User: The target is an actinomycete protease that matures nickel-type superoxide dismutase.

Its sequence: MGASRQRGWRLARVRGRSMLPTLREGDLLLVHLVHQGRSPGPGQVVVALLPGGRGLGVKRVRRIEAQGYWLEGDNPHEGTDSRVFGPVPAQHIRARVVARVWPRPAPLGQGHSSAGTARYR

The starting nanobody: ELQLVESGGGLVQAGGSLTVSCAASGFTFSNYIMHWSRQAPGKERELVATISSGGSTSYADTVKGRFTISRDNAKNTLYLQMNSLKPEDTAMYYCARISVSEDPSIYWGQGTQVTVSG

In silico complex, binder last:
């Protein structure tokens, strides 16, 4: 129980399109469980238990409020986030996303992808 | 049975070079994504470098241009060549195996200490 897993490090697979273009369906993420005592900050990507029976989802922390974490997807056109259901209580924030490890490895722990992109291709 | 054993850590002066290695056993090494992370005291573990089964590499910005990840599939060994070392590179360095099967998993080694003085 737990002993075979390195202290809260897990893999999570992205489902859905709410984090486009940052993360795509099927991306494999290295995550660290929050119950290890670390709380995520603004700009970080998290795995959270979303309200209304929506289950686990991957979202970005926009800000932290007294009632909880305001989470938004990076894709303005898809997915449901705090703009609909409000802040998510801290106990529902399950993990911090540290990196995508497959198919294209990239560190993701530094903040945000909102570089106002007309973006390169 | 499954083992990842890092080695090659040590004390080195700033500006110097060091190679750390990870010997793998108990699995078909060439089939897996391999990964170096590091953790300094009091800090979160962070990605250093990743190499796919096909040899594609990725690096954290803080080490890009100074560190090189490589693999020798015939020897079941992962390497990290570290050049132009800085005191902020001081950390425990961990190798990891990443499986992307239907039940994805990650296995960590026990780590090797790299200390950069100066």
């Amino acid at each position: 129980m737990g002993a075979s897993r390195q202290r809260g490090w897990r893999l999570a697979r992205v489902r859905g399109r709410s984090m486009l273009p940052t993360l795509r369906e099927g991306d494999l993420l290295l995550v660290h469980l929050v119950h290890q005592g670390r709380s995520p900050g603004p700009g970080q990507v998290v795995v959270a238990l979303l309200p209304g029976g929506r289950g686990l989802g991957v979202k970005r922390v926009r800000r932290i409020e007294a009632q909880g974490y305001w989470l938004e997807g990076d894709n303005p056109h898809e997915g449901t986030d705090s703009r609909v259901f409000g802040p998510v209580p801290a106990q529902h924030i399950r993990a911090r996303v540290v990196a995508r490890v497959w198919p294209r490895p990239a560190p993701l722990g530094q903040g945000h992808s909102s570089a106002g992109t007309a973006r390169y291709r | 049975e499954l083992q990842l054993v890092e080695s090659g850590g040590g004390l080195v002066q700033a500006g110097g070079s060091l190679t750390v290695s990870c010997a793998a056993s108990g699995f078909t090494f060439s089939n897996y994504i391999m990964h170096w992370s590091r953790q300094a005291p009091g800090k979160e573990r962070e990605l250093v470098a990743t190499i796919s089964s096909g040899g594609s590499t990725s690096y954290a910005d803080t080490v890009k241009g100074r560190f090189t990840i490589s693999r020798d599939n015939a020897k079941n060994t992962l390497y990290l060549q570290m050049n132009s070392l800085k005191p902020e590179d001081t950390a425990m360095y961990y190798c990891a195996r990443i499986s992307v099967s239907e039940d994805p998993s990650i296995y960590w080694g026990q780590g090797t200490q790299v200390t950069v003085s100066g």

Where is the site?

Advisor: It centres on target strands carrying hydrophobic W9, L11, L28, L30, V101 and W102, bordered by R13 and the P103–P107 loop. All structures and binding effects here are computed predictions, not measurements. Numbering is sequential along each chain, and residues are the nanobody's unless assigned to the target.

User: The first round is S53P+S56Y+I98L+V100P. Neither CDR2 serine makes steady contact; in CDR3, I98 meets target V101, and V100 meets target L28 and W102. Harmful or helpful to the complex?

Advisor: Predicted helpful, so this becomes the parent. The pose shifts. Y56 lies against target R104 and hydrogen-bonds to it, L98 keeps target V101, and P53 grazes target W102. P100 rests on that tryptophan too, its backbone hydrogen-bonding to target R13. The new bonds and stiffer loops may help, but no mutation is isolated.

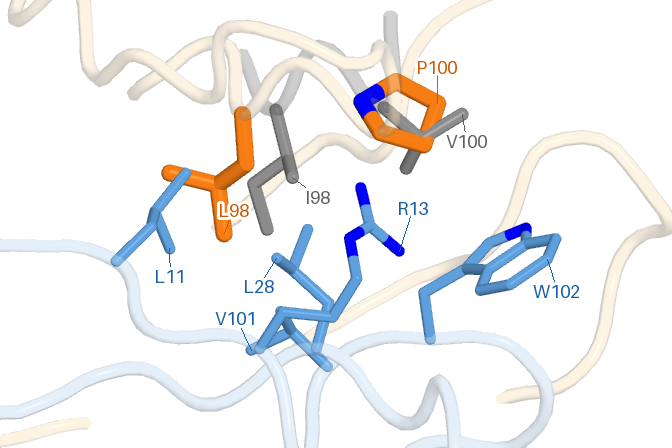
V100P and I98L near target R13, V101 and W102, with old side chains gray, new ones orange and target residues blue. Dashes in these pictures mark polar contacts in a single prediction; the discussion ignores those that don't recur across predictions.

User: In CDR3, S105 brushes target L11, while Y107 lies against target G2 and A3, hydrogen-bonding to the latter's backbone. Is S105T+Y107D a weaker or stronger partner?

Advisor: Weaker, the prediction suggests. T105 still brushes target L11, but D107 has no steady contact, and framework W108 loses its backbone hydrogen bond with target S4. Removing the tyrosine is the likelier cause.

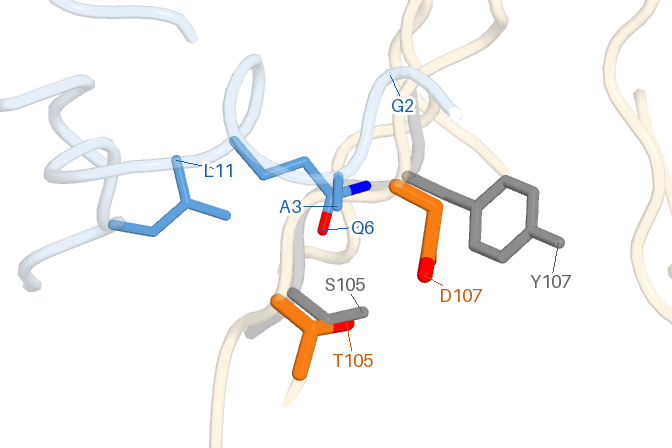
Y107D and S105T near target G2, A3 and L11.

User: Also in CDR3, L98 contacts target V101, P104 and more faintly S99 meet target L11 and L28, and E102 skims target R13. If built, would L98F+S99T+E102D+P104V beat the parent?

Advisor: Probably not; it is predicted to fall far short. No reliable pose emerges, so its contacts are unknown. Losing proline may loosen the loop.

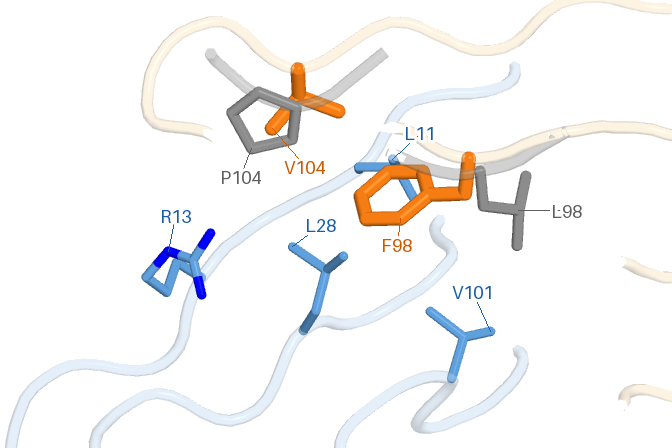
P104V and L98F overlaid on the parent's pose, near target L11, L28 and V101.

User: CDR1's H35 grazes target L30, S99 grazes target L11 and L28, and S101's backbone hydrogen-bonds to target R13. Does H35Y+S99I+S101D help or harm?

Advisor: It does great predicted harm, leaving the placement uncertain. Aspartate near arginine sounds attractive, but the existing bond uses the backbone, so loop shape may matter more than charge.

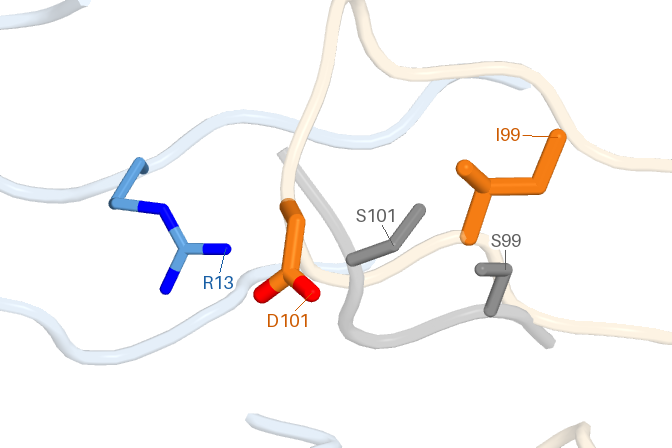
S101D and S99I near target R13.

User: CDR1's I33 touches target V101 and W102. In CDR2, T50 touches target V101 and P105, and S58 target P105 and A106. Is I33L+T50Y+S58Y weaker or stronger?

Advisor: Much weaker as modelled, with no trustworthy pose. Two tyrosines replacing small side chains may crowd the target loop.

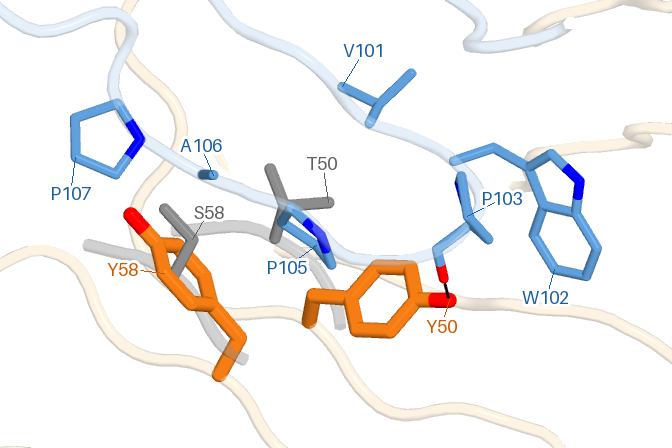
T50Y and S58Y near target V101, P105 and A106.

User: P53, T57 and E102 lightly touch target W102, P105 and R13 respectively; P104 sits on target L11 and L28. Would P53S+T57I+E102D+P104V outdo the parent?

Advisor: Probably not; expected binding is far poorer, and the pose unresolved. E102D and P104V again appear together, so their effects remain entangled, though proline has more contact to lose.

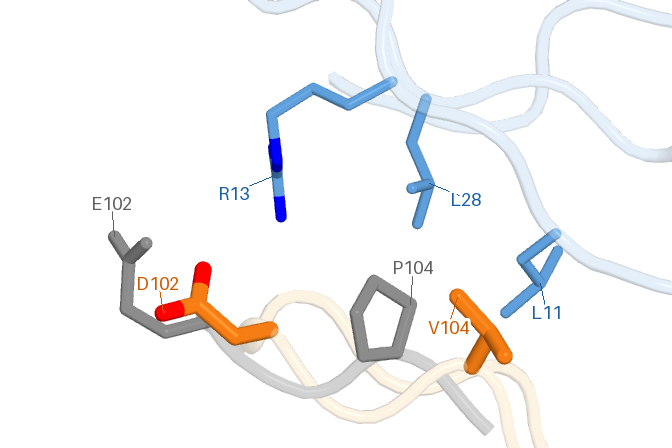
P104V and E102D overlaid on the parent's pose, near target L11, R13 and L28.

User: L98F+S99T+S101N+E102D alters L98's contact with target V101, S99's with target L11 and L28, and both S101's and E102's with target R13. Harmful or helpful?

Advisor: Very harmful in the prediction, with no dependable placement. Keeping P104 is therefore not enough; perhaps phenylalanine is too bulky at 98.

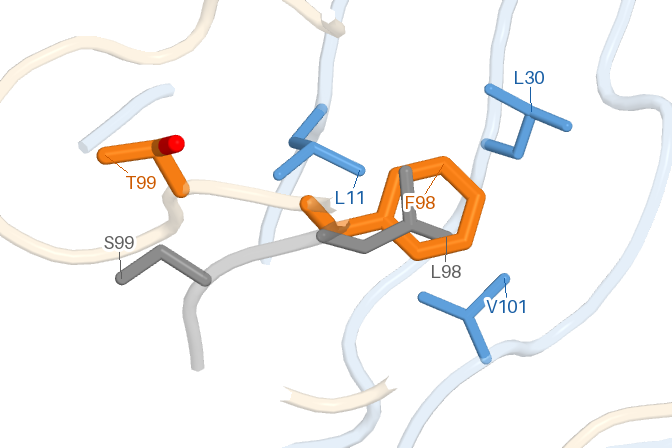
L98F and S99T near target L11, L30 and V101.

User: Y56 hydrogen-bonds to target R104, S58 meets target P105 and A106, and H35 and Y59 skim target L30 and P107 respectively. Is H35D+Y56E+S58E+Y59F a weaker or stronger partner?

Advisor: Far weaker by prediction, and its pose is unclear. Despite the target's arginines, carboxylates may shed water at too high a cost beside these nonpolar surfaces.

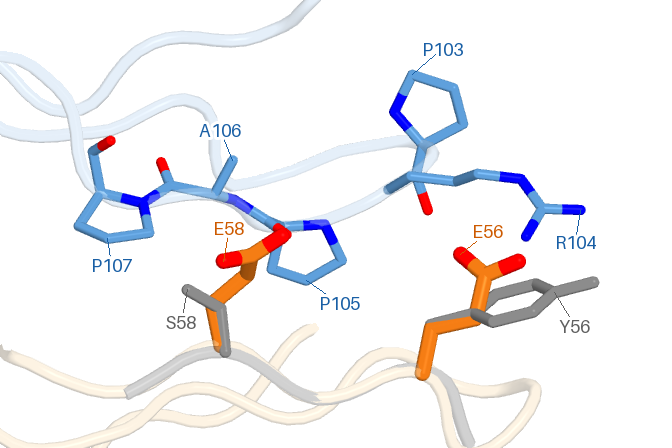
Y56E and S58E overlaid on the parent's pose, near target R104, P105 and A106.

User: I33 rests on target V101 and W102, and CDR2's S52 on target P105. Would I33V+S52G bind better than the parent?

Advisor: Probably not; it is computed to fall short. V33 keeps both partners, but G52 hardly reaches target P105, and W108 loses its backbone bond with target S4. Trimming both side chains probably loosens the fit.

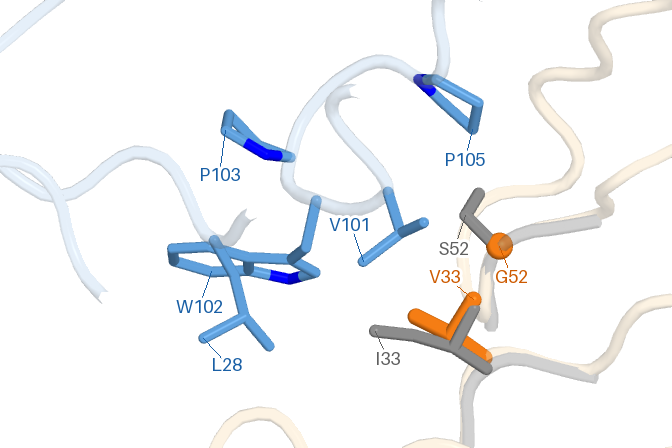
I33V and S52G near target V101, W102 and P105.

User: In CDR3, P100 engages target R13 and W102, while I106 lies across target W9, R10 and L11. Is P100I+I106Q harmful or helpful?

Advisor: Severely harmful as modelled, with no credible pose. Isoleucine may relax a useful bend, while glutamine brings a polar group to a largely hydrophobic patch.

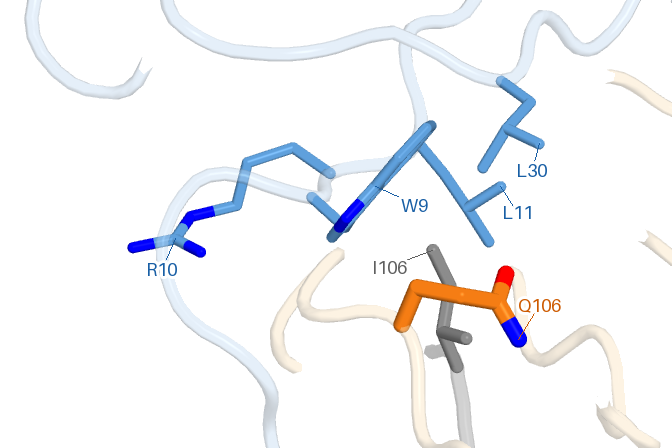
I106Q near target W9, R10 and L11.

User: S52 and S58 contact the target loop at P105, S101 bonds to target R13, and Y107 meets target G2 and A3. Is S52P+S58Y+S101R+Y107Q weaker or stronger?

Advisor: Predicted far weaker, and it cannot be placed reliably. Crowding at 58, repulsion between R101 and target R13, or losing Y107's ring could each contribute.

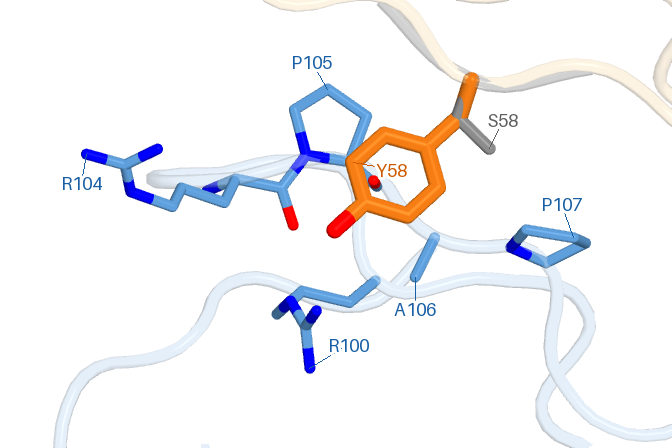
S58Y overlaid on the parent's pose, near target P105, A106 and P107.

User: Y56 and S58 line target R104–A106, S105 brushes target L11, and I106 covers target W9–L11. If made, would Y56W+S58Y+S105W+I106V beat the parent?

Advisor: Probably not; it trails badly in the prediction, without a settled pose. Each variant carrying S58Y fares this way, suggesting limited room, although other mutations always accompany it.

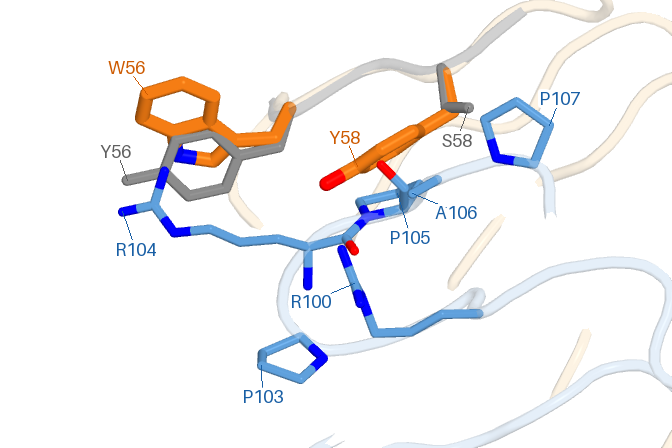
S58Y and Y56W overlaid on the parent's pose, near target R104, P105 and A106.

User: S58 meets target P105 and A106, P100 target R13 and W102, and I106 target W9–L11; E102 skims target R13. Does S58D+P100T+E102R+I106L help or harm?

Advisor: It harms predicted binding greatly, leaving no dependable contacts to read. Charge at 58, arginine facing target R13, or the lost proline might be responsible.

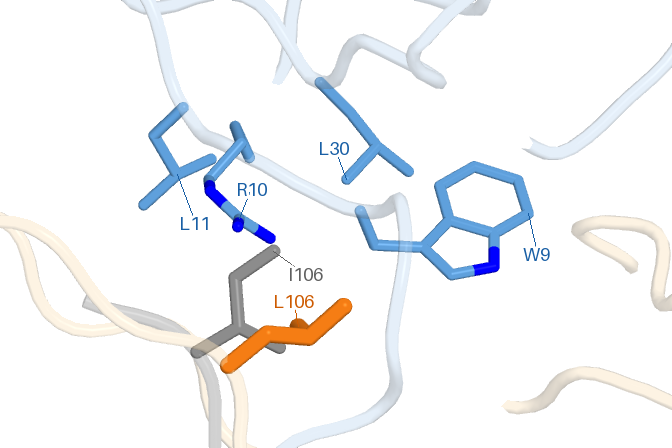
I106L near target W9, R10 and L11.

User: T50 touches target V101 and P105, Y56 target R104, and P104 and, faintly, S99 target L11 and L28. Is T50I+Y56N+S99T+P104G a weaker or stronger partner?

Advisor: Much weaker as computed, with its orientation in doubt. Asparagine lacks tyrosine's broad face, and glycine may leave CDR3 too flexible.

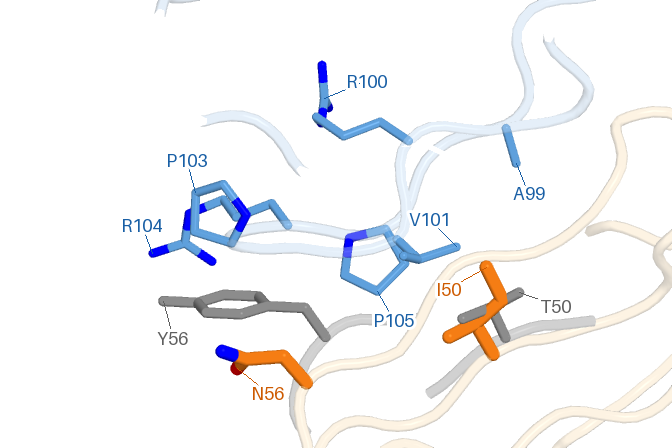
T50I and Y56N near target V101, R104 and P105.

User: S58 sits against target P105 and A106, while S99 just reaches target L11 and L28. Assuming S58A+S99N were built, would it beat the parent?

Advisor: Most likely, yes, by prediction; it becomes the new parent. Both positions keep their contacts, and W108 loses its backbone bond with target S4, so contacts do not explain the gain. Small, nonpolar alanine may suit the target's proline and alanine, but N99 could also contribute.

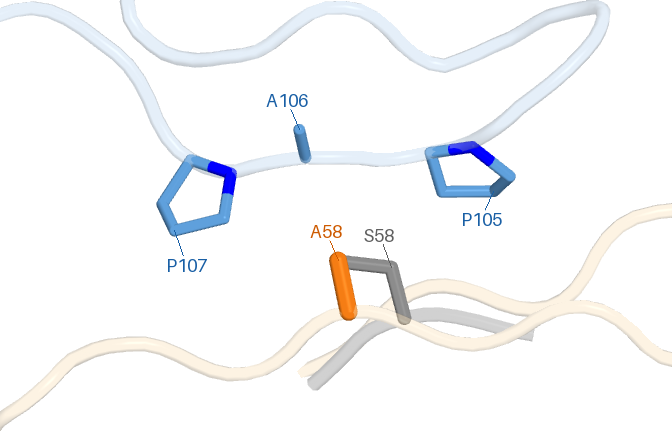
S58A near target P105, A106 and P107.

User: CDR1's Y32 has no steady contact, H35 grazes target L30, and T57 grazes target P105. Is Y32F+H35V+T57I harmful or helpful?

Advisor: Helpful, the prediction says, and all three are carried forward. None of the new residues steadily touches the target. Framework L47 gains contact with target L30, while Y56 loses contact with target P105. Any benefit is probably indirect, perhaps through the nanobody's own packing.

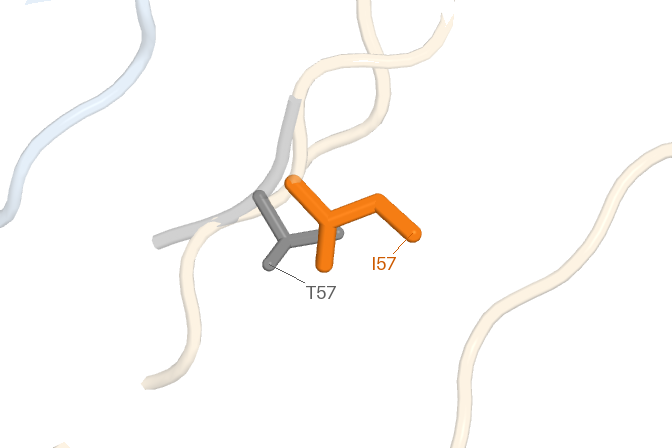
T57I, with no target residue close enough to draw.

User: Which design is best overall?

Advisor: The one carrying S53P+S56Y+I98L+V100P, S58A+S99N and Y32F+H35V+T57I. Its predicted binding is far better than the start's, with moderate confidence in the interface.

Its sequence: ELQLVESGGGLVQAGGSLTVSCAASGFTFSNFIMVWSRQAPGKERELVATISPGGYIAYADTVKGRFTISRDNAKNTLYLQMNSLKPEDTAMYYCARLNPSEDPSIYWGQGTQVTVSG

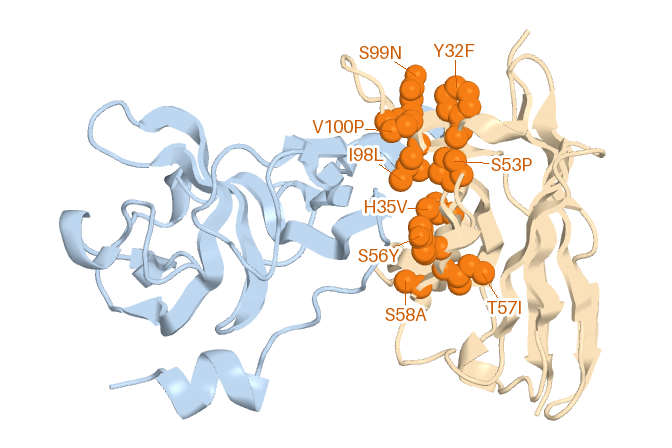
The final complex, with the target pale blue, the nanobody pale orange and side chains that differ from the start as orange spheres.

User: What does this target want from a binder?

Advisor: The predictions favor medium-sized nonpolar side chains over its strands: I33, L98 and P100 around target V101 and W102, P104 on target L11 and L28, and I106 across target W9–L11. The backbones of P100 and S101 hydrogen-bond to target R13.

Along the target loop, they favor tyrosine at 56 against target R104, and small residues at 50, 52 and 58 against target P105. The framework contributes too: R45 and W108 meet target W9, L47 meets target L30 and V98, and E44 forms a salt bridge with target R96.

They disfavor bulk or negative charge at 58, phenylalanine at 98, trimming 33 and 52 together, and replacing Y56, I106, Y107 or either CDR3 proline. Because the mutations come in groups, each single-position preference remains an inference.